Client: My target is a bacterial carboxylesterase: MLQTIEINPKLSPSASVIWLHGLGASGHDFFDIVPQLNLPKELNVRFVFPHAPVRAVKYAGGAKIRAWFDIVDINHRVGEDEAGIRESEKLIGHLIEKELAQKIPSQKIILAGFSQGGVMALQCGLRYPKKLAGILVLSAWLPLTHSVVSERNAANQQTPILMLHGTDDDLVPLSWAEESCDYLQKIGYHAKLSSYPMQHTVCPEEITMIGKWLRDLLL

My starting design is a 68-residue minibinder: REVRRKLKVAKRPLELRYRFFYNILSGDGPTFEEYEEYYERYDYPDDYDYEELEKRFPDYDVYAVTYE

Predicted starting complex, target first:
């Protein structure tokens, strides 16, 4: 089981957000976003920020850093680490099952992630056998595209997918998110993409949009 | 067995330049040594402030969750 940071409402939680960080960060990276989302406390939303496994990352010269999967090239779509992606999918799946065991229904669970974490939110969310509340994809792309149609689960065919991205992202080009969103729409998903004038990061307007989106899904 | 402890947090917020590994790869951010030193202190702070945590998260209880 992955170690996590939990941010729990004072009363019994009725919903969960599992938030996956990007390459080289940790579960600490996004936990400060929670008060900025301005969620009504009556929604009783808990947040789970797992720490990715420590891996030797080839593109970082073998440096042992927290990563959901390996990167071998500056173009993250070259040499996709399928084994690493599937290993992390299992670990994230265990986090979803833990929320279910705490009596939070799957349709009140959001998978969210930034960069590598957003890639994993798509990988897991499209294949999860119970309907999720939504999939939040920040500055990321659709992984293992060749396997989506054969592996997707019908339970999440109608699940909202929100993709948010920087127009000036030099690390993960906006075109990768555009191609991913277009493909998801082509195969019947309710995917939407919005962009902001920023690089590979998050901005205040994006955080406001996330807050509104979460409120709409968890009411 | 699951173990839940109050989160130890640095007295200062995570600086934007250390938030994403992107800055290291782009050359605009810290060196690998600076990055490791910063996140080691952030993940395992040698100083922390429970009052600061309560100020930032007044409507929440915040835990580090580990397994034995």
């Amino acid at each position: 089981m992955l170690q996590t940071i939990e941010i729990n409402p004072k009363l019994s939680p009725s919903a969960s957000v599992i938030w996956l960080h990007g390459l080289g960060a940790s579960g600490h990276d996004f936990f400060d976003i929670v008060p900025q989302l301005n969620l009504p406390k009556e929604l009783n939303v808990r947040f789970v920020f797992p720490h990715a496994p420590v891996r030797a990352v080839k593109y970082a010269g073998g440096a042992k850093i927290r990563a959901w999967f390996d990167i071998v090239d500056i173009n993250h779509r070259v040499g996709e680490d399928e084994a690493g992606i599937r290993e992390s999918e299992k670990l994230i799946g265990h986090l979803i099952e833990k929320e279910l065991a705490q009596k939070i229904p799957s349709q009140k669970i959001i998978l969210a992630g930034f960069s590598q974490g957003g890639v994993m939110a798509l990988q897991c969310g499209l294949r999860y056998p119970k309907k999720l509340a939504g999939i939040l994809v920040l500055s990321a792309w659709l992984p293992l595209t060749h396997s989506v149609v054969s592996e997707r689960n019908a339970a999440n065919q109608q699940t909202p997918i929100l993709m948010l991205h920087g127009t000036d992202d030099d690390l993960v080009p906006l075109s990768w998110a555009e191609e991913s969103c277009d493909y998801l729409q082509k195969i019947g998903y309710h995917a939407k993409l919005s962009s902001y004038p920023m690089q590979h990061t998050v901005c205040p307007e994006e955080i406001t949009m996330i807050g509104k989106w979460l409120r709409d899904l968890l009411l | 067995r699951e173990v839940r402890r109050k989160l130890k947090v640095a007295k200062r917020p995570l600086e934007l330049r250390y938030r994403f590994f992107y800055n290291i790869l782009s050359g605009d951010g810290p060196t690998f040594e600076e990055y490791e030193e910063y996140y080691e202190r952030y993940d395992y702070p040698d100083d922390y402030d429970y009052e600061e945590l309560e100020k930032r998260f007044p409507d929440y209880d915040v835990y580090a969750v580990t397994y034995e």

How does it sit?

Consultant: The structures and binding effects here are all computed, and only experiments could confirm them. The binder's strand, Y60 to V65, makes backbone hydrogen bonds along the target from T4 to K10. Just before it, binder F57 rests on hydrophobic target residues I7, F31 and P35. The binder's first helix reaches target L23, F30, F114 and L171, while its second lies against target G24, A25 and H28.

Client: What do L14I, L16Y and F21R do in the first helix?

Consultant: Together they are computed to be unfavorable. Binder F21 packs against target L23, G24 and I65, whereas arginine forms a salt bridge with target D29. The other positions make little or no contact. Lost hydrophobic packing may be the cost, but no mutation is isolated.

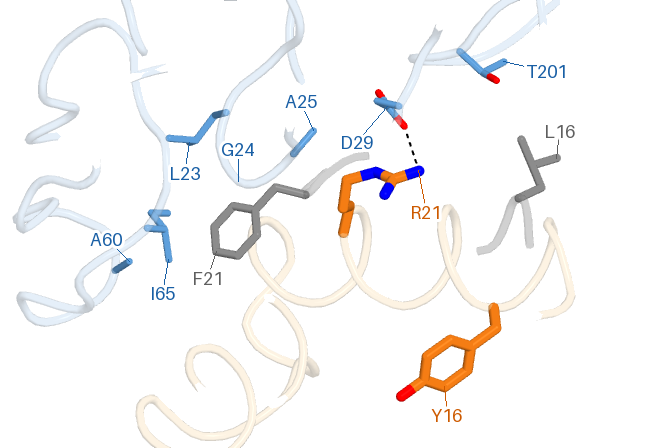
F21R and L16Y near target L23, G24, D29 and I65, with old side chains gray, new ones orange and target residues blue. Throughout, dashed lines are the polar contacts of just the one model drawn; the discussion ignores those that don't recur across predictions.

Client: And Y22Q, in the same helix?

Consultant: The modelled interface is about the same, so the baseline stays. Glutamine touches target L171 as tyrosine does, suggesting that this contact needs no ring.

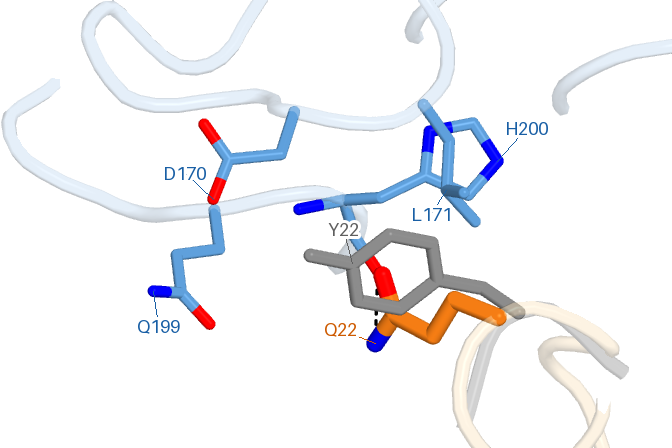
Y22Q beside target D170, L171, Q199 and H200.

Client: What about V65Y, on the strand?

Consultant: The modelled interface deteriorates sharply. Valine pairs its backbone with target T4 and lies against E6, while the variant cannot be placed reliably. A bulky ring may not fit beside the paired strands.

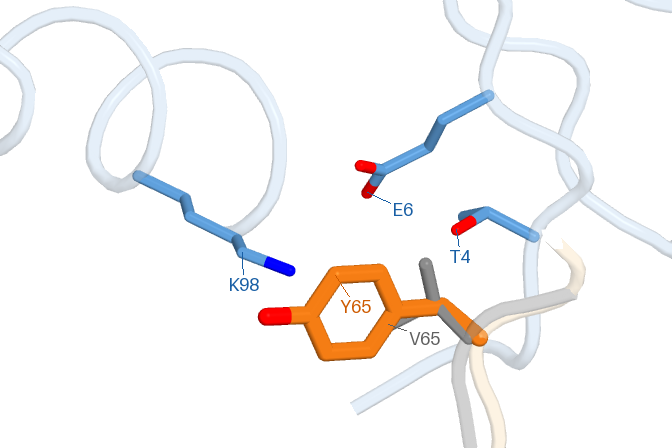
V65Y with target T4, E6 and K98.

Client: How does F57D fare, in the loop before the strand?

Consultant: It is computed to be unfavorable. Phenylalanine covers target I7, F31 and P35, and with aspartate the binder's position becomes uncertain. A short, charged side chain probably covers that greasy patch poorly.

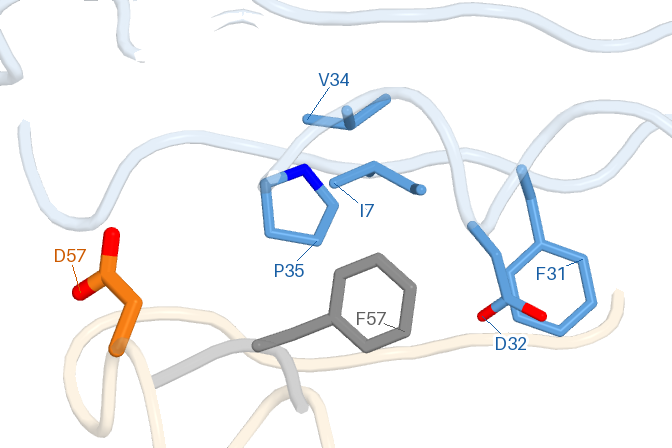
F57D laid onto the earlier design's pose, near target I7, F31 and P35.

Client: What happens with F21I?

Consultant: The prediction is essentially level, and the mutation is not kept. Isoleucine retains target L23 but gives up G24 and I65, so a smaller hydrophobic residue seems adequate. Binder R19 loses its packing against target D29 and F30, as in the first step, so that loss alone is unlikely to explain the earlier setback.

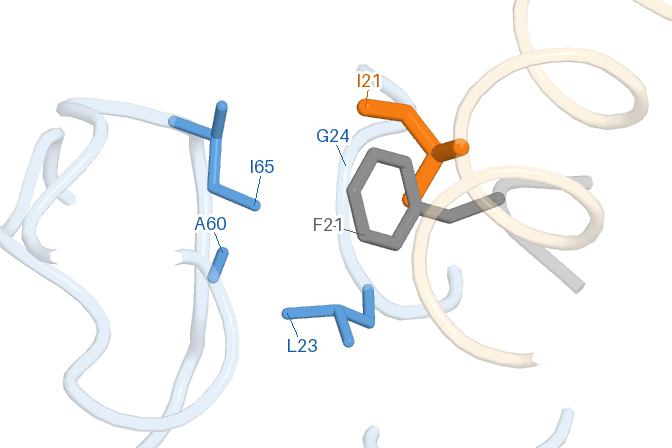
F21I beside target L23, G24 and I65.

Client: And F57I?

Consultant: The modelled interface deteriorates. No dependable arrangement replaces the ring's contacts with target I7, F31 and P35. Since isoleucine is hydrophobic too, phenylalanine's size or flat shape probably matters.

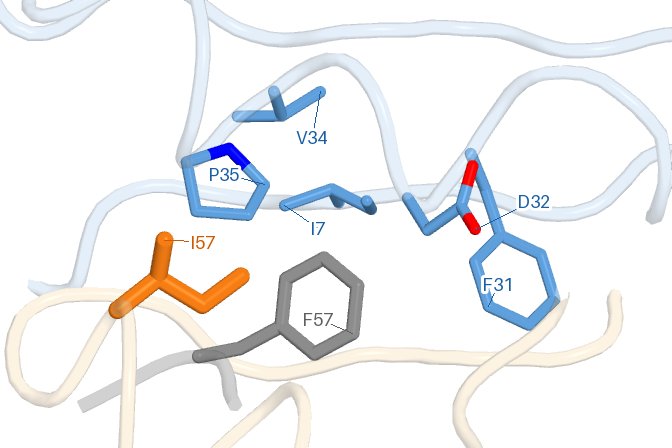
F57I near target I7, F31 and P35.

Client: What does Y42H do in the second helix?

Consultant: This step is computed to be unfavorable. Tyrosine leans on target H28, and the variant has no clear placement. The smaller, more polar ring may pack less well.

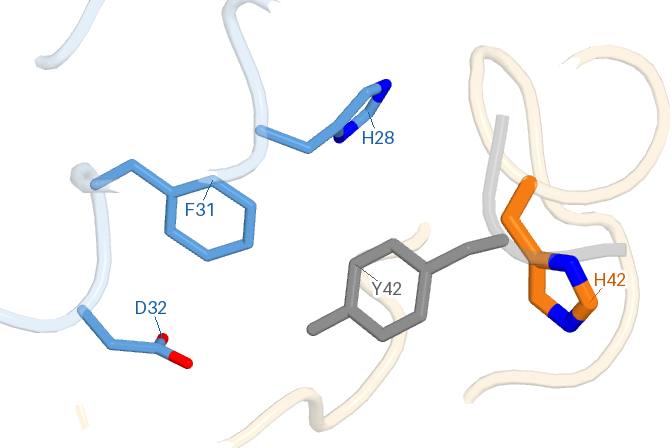
Y42H with target H28, F31 and D32.

Client: What about E36Y, also in that helix?

Consultant: The modelled interface improves, and this becomes the baseline. Glutamate has no consistent partner, whereas tyrosine packs against target I65, a suitable surface for a ring. The binder also shifts: its Y18 gains target F30 and V202, and its F32 gains target I65, while its R19 loses packing on target D29 and F30. The benefit may come partly from this repositioning.

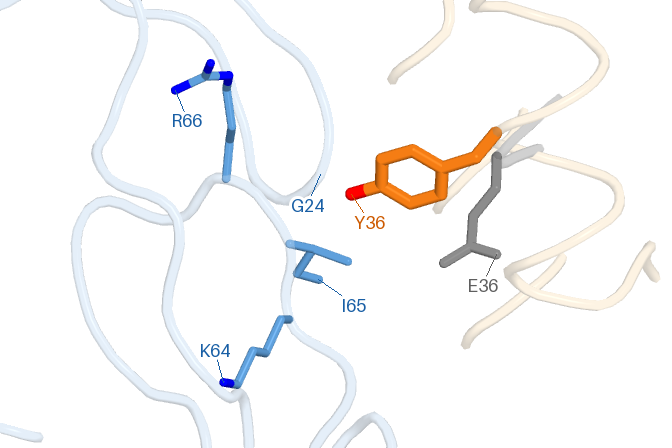
E36Y beside target G24, K64, I65 and R66.

Client: How do Y35V and D43Q in the second helix fare with P58E in a loop?

Consultant: They are computed to be strongly unfavorable. Binder D43 packs against target H28 and makes a backbone hydrogen bond there, and glutamine keeps neither. Valine loses the tyrosine's faint contact with target G24 and A25, while position 58 still grazes target K10. The binder moves, and the blame cannot be divided.

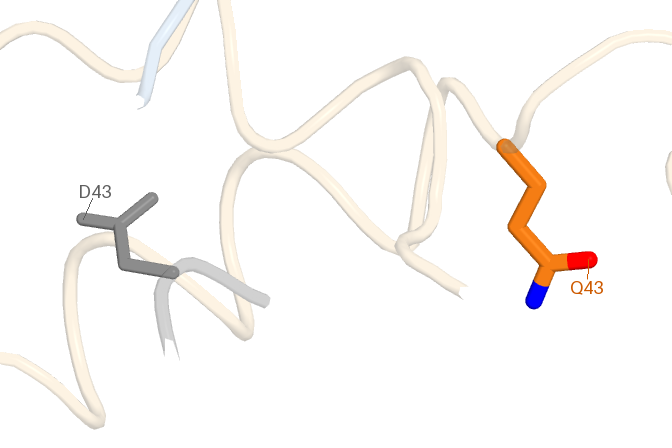
D43Q, with the old binder laid onto the new pose and no target residue close enough to draw.

Client: And Y18K, Y22F and V65I?

Consultant: The modelled interface deteriorates markedly. Binder Y18 nestles among target F30, F114, T201 and V202, but lysine only brushes D29 and F30. As the pose shifts, binder position 22 trades target D170 and L171 for F114 and H200, while position 65 keeps its contacts. A charge at a largely hydrophobic site is a plausible cause, though untested alone.

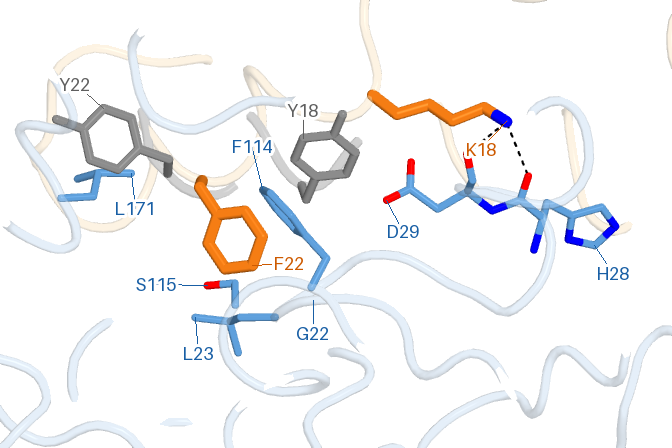
Y18K and Y22F near target D29, F114 and L171, with the old binder laid onto the new pose.

Client: What does V9I do in the N-terminal loop?

Consultant: It is computed to be neutral and is not carried forward. Isoleucine turns a glancing contact with target F31 into packing, but binder Y18 loses target V202, perhaps offsetting the gain.

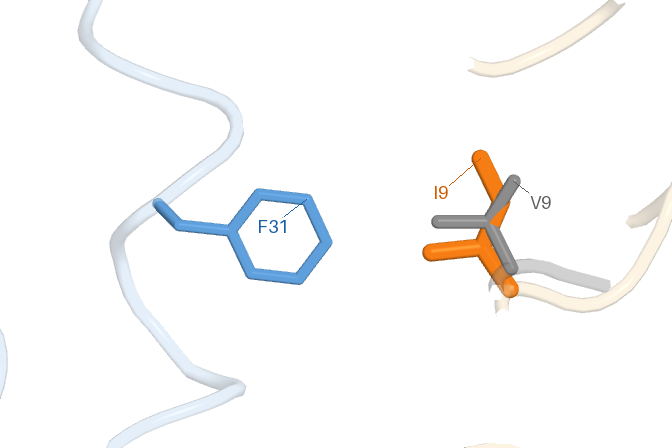
V9I beside target F31.

Client: What about R17H in the first helix, with Y60M and D61H on the strand?

Consultant: That combination is computed to be very unfavorable. In the baseline, binder R17 and D61 form salt bridges with target D29 and K10 respectively, and binder Y60 covers target I7, N8, P9 and V34. The variant has no trustworthy pose. Removing two complementary charges and a broad ring could all contribute.

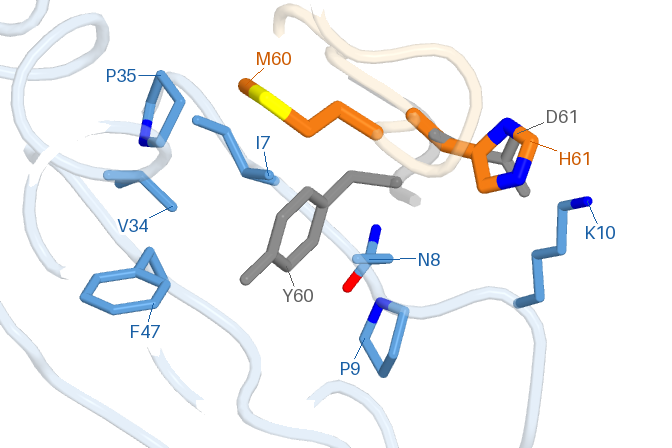
Y60M and D61H near target I7, N8, P9, K10 and V34.

Client: And Y18N, Y63K and T66Q?

Consultant: The modelled interface deteriorates greatly, leaving the binder's placement unresolved. Beforehand, binder Y18 occupies the site around target F30, binder Y63 pairs its backbone with target E6, and binder T66 touches target Q3. Small, polar asparagine may suit the F30 site poorly, but the other mutations could matter too.

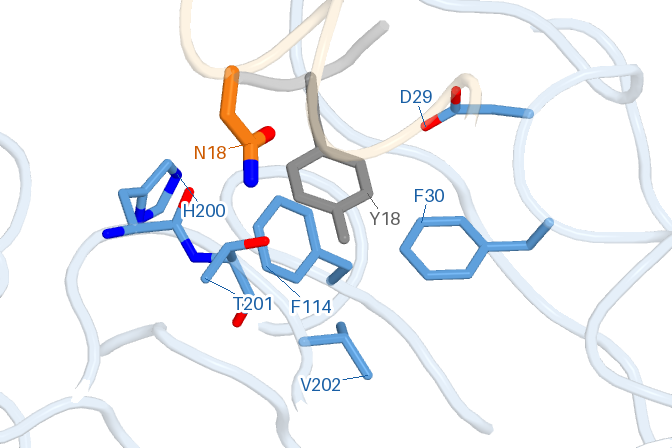
Y18N laid onto the earlier design's pose, near target F30, F114, T201 and V202.

Client: What does D43E do alone?

Consultant: It is computed to be highly unfavorable. Glutamate keeps the contacts with target H28, adding a hydrogen bond to target H51 and a salt bridge with R66. Those local gains don't explain the result. Elsewhere, binder Y18 loses target F30 and V202, and binder F32 loses target I65, so the new polar contacts may come at the expense of packing.

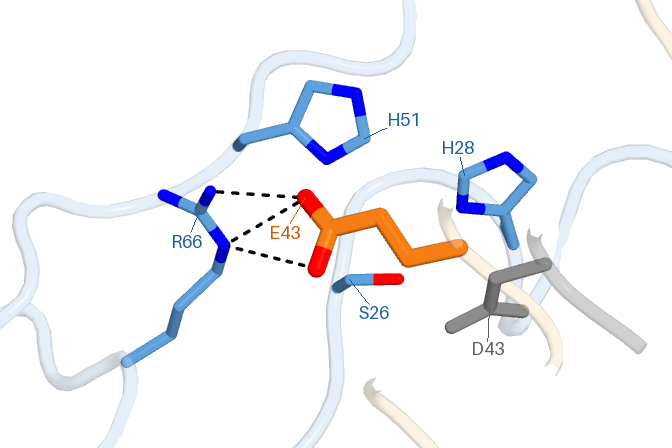
D43E with target S26, H28, H51 and R66.

Client: How about F32R, Y36M and Y60M?

Consultant: Here the modelled interface deteriorates severely. In the baseline's second helix, F32 contacts target A60, A63 and I65, and Y36 shares I65. Binder Y60 covers the area around target I7. With all three rings replaced, no reliable pose emerges. Y60M appears in two poor combinations, but never alone.

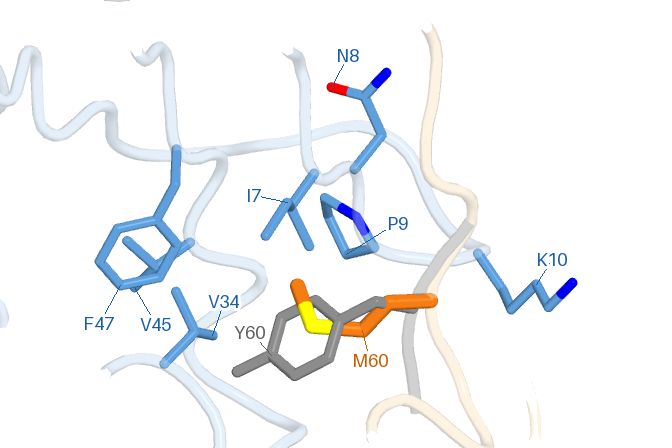
Y60M near target I7, N8, P9 and V34.

Client: And A10P in the N-terminal loop, with Y18L and N23A in the first helix?

Consultant: This step is computed to be favorable and becomes the baseline. Proline packs against target F31 and D32, where alanine has no lasting contact, and it may stiffen the loop. Leucine keeps the tyrosine's partners, target F30, F114, T201 and V202, while position 23 stays off the interface. Binder K8 gains target H28 and binder L14 gains target F30, although binder R4 loses its salt bridge with target E6. The credit belongs to the mutations as a group.

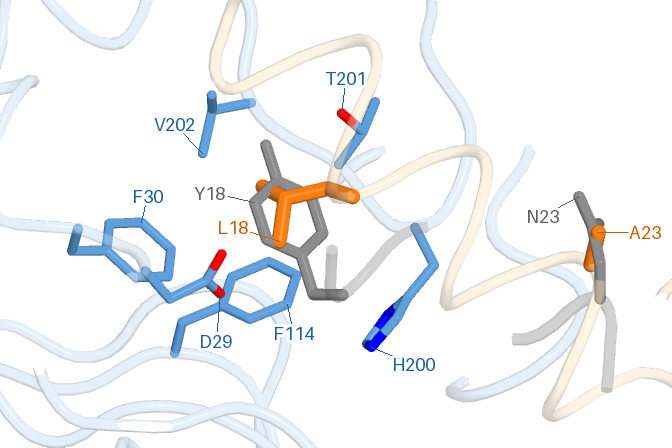
Y18L and N23A with target F30, F114, T201 and V202.

Client: Which design is best overall?

Consultant: The one carrying A10P, Y18L, N23A and E36Y, whose interface is confidently modelled and computed to be far more favorable than the start: REVRRKLKVPKRPLELRLRFFYAILSGDGPTFEEYYEYYERYDYPDDYDYEELEKRFPDYDVYAVTYE

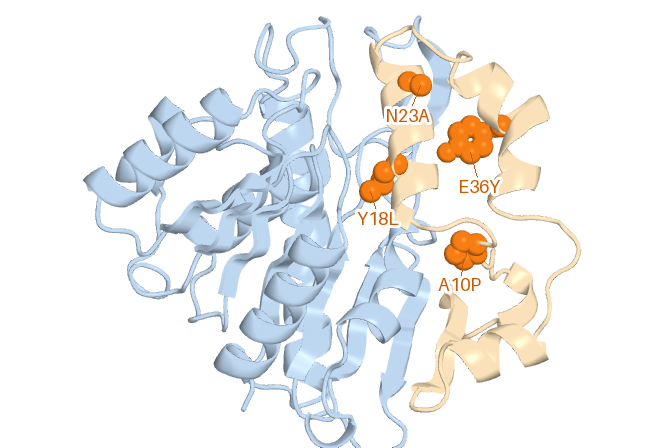
The final complex, with the target pale blue, the binder pale orange and side chains that differ from the start as orange spheres.

Client: So what does this target want from a binder?

Consultant: The predictions favor a strand paired along target T4 to K10, with compact valine at binder position 65 and phenylalanine at 57 over target I7, F31 and P35. Binder Y60 and the salt bridges from R17 and D61 look worth keeping, though that evidence comes from combined mutations.

They also favor hydrophobic coverage: leucine or tyrosine at binder position 18 against target F30 and V202, rings at binder positions 32 and 36 around target G24 and I65, and possibly proline at 10 against target F31. Binder position 21 tolerates isoleucine, and 22 tolerates glutamine.

They disfavor tyrosine at binder position 65, aspartate or isoleucine at 57, histidine at 42, and probably lysine or asparagine at 18. Even the conservative D43E fares badly in the model, so judge a new salt bridge alongside any packing lost elsewhere.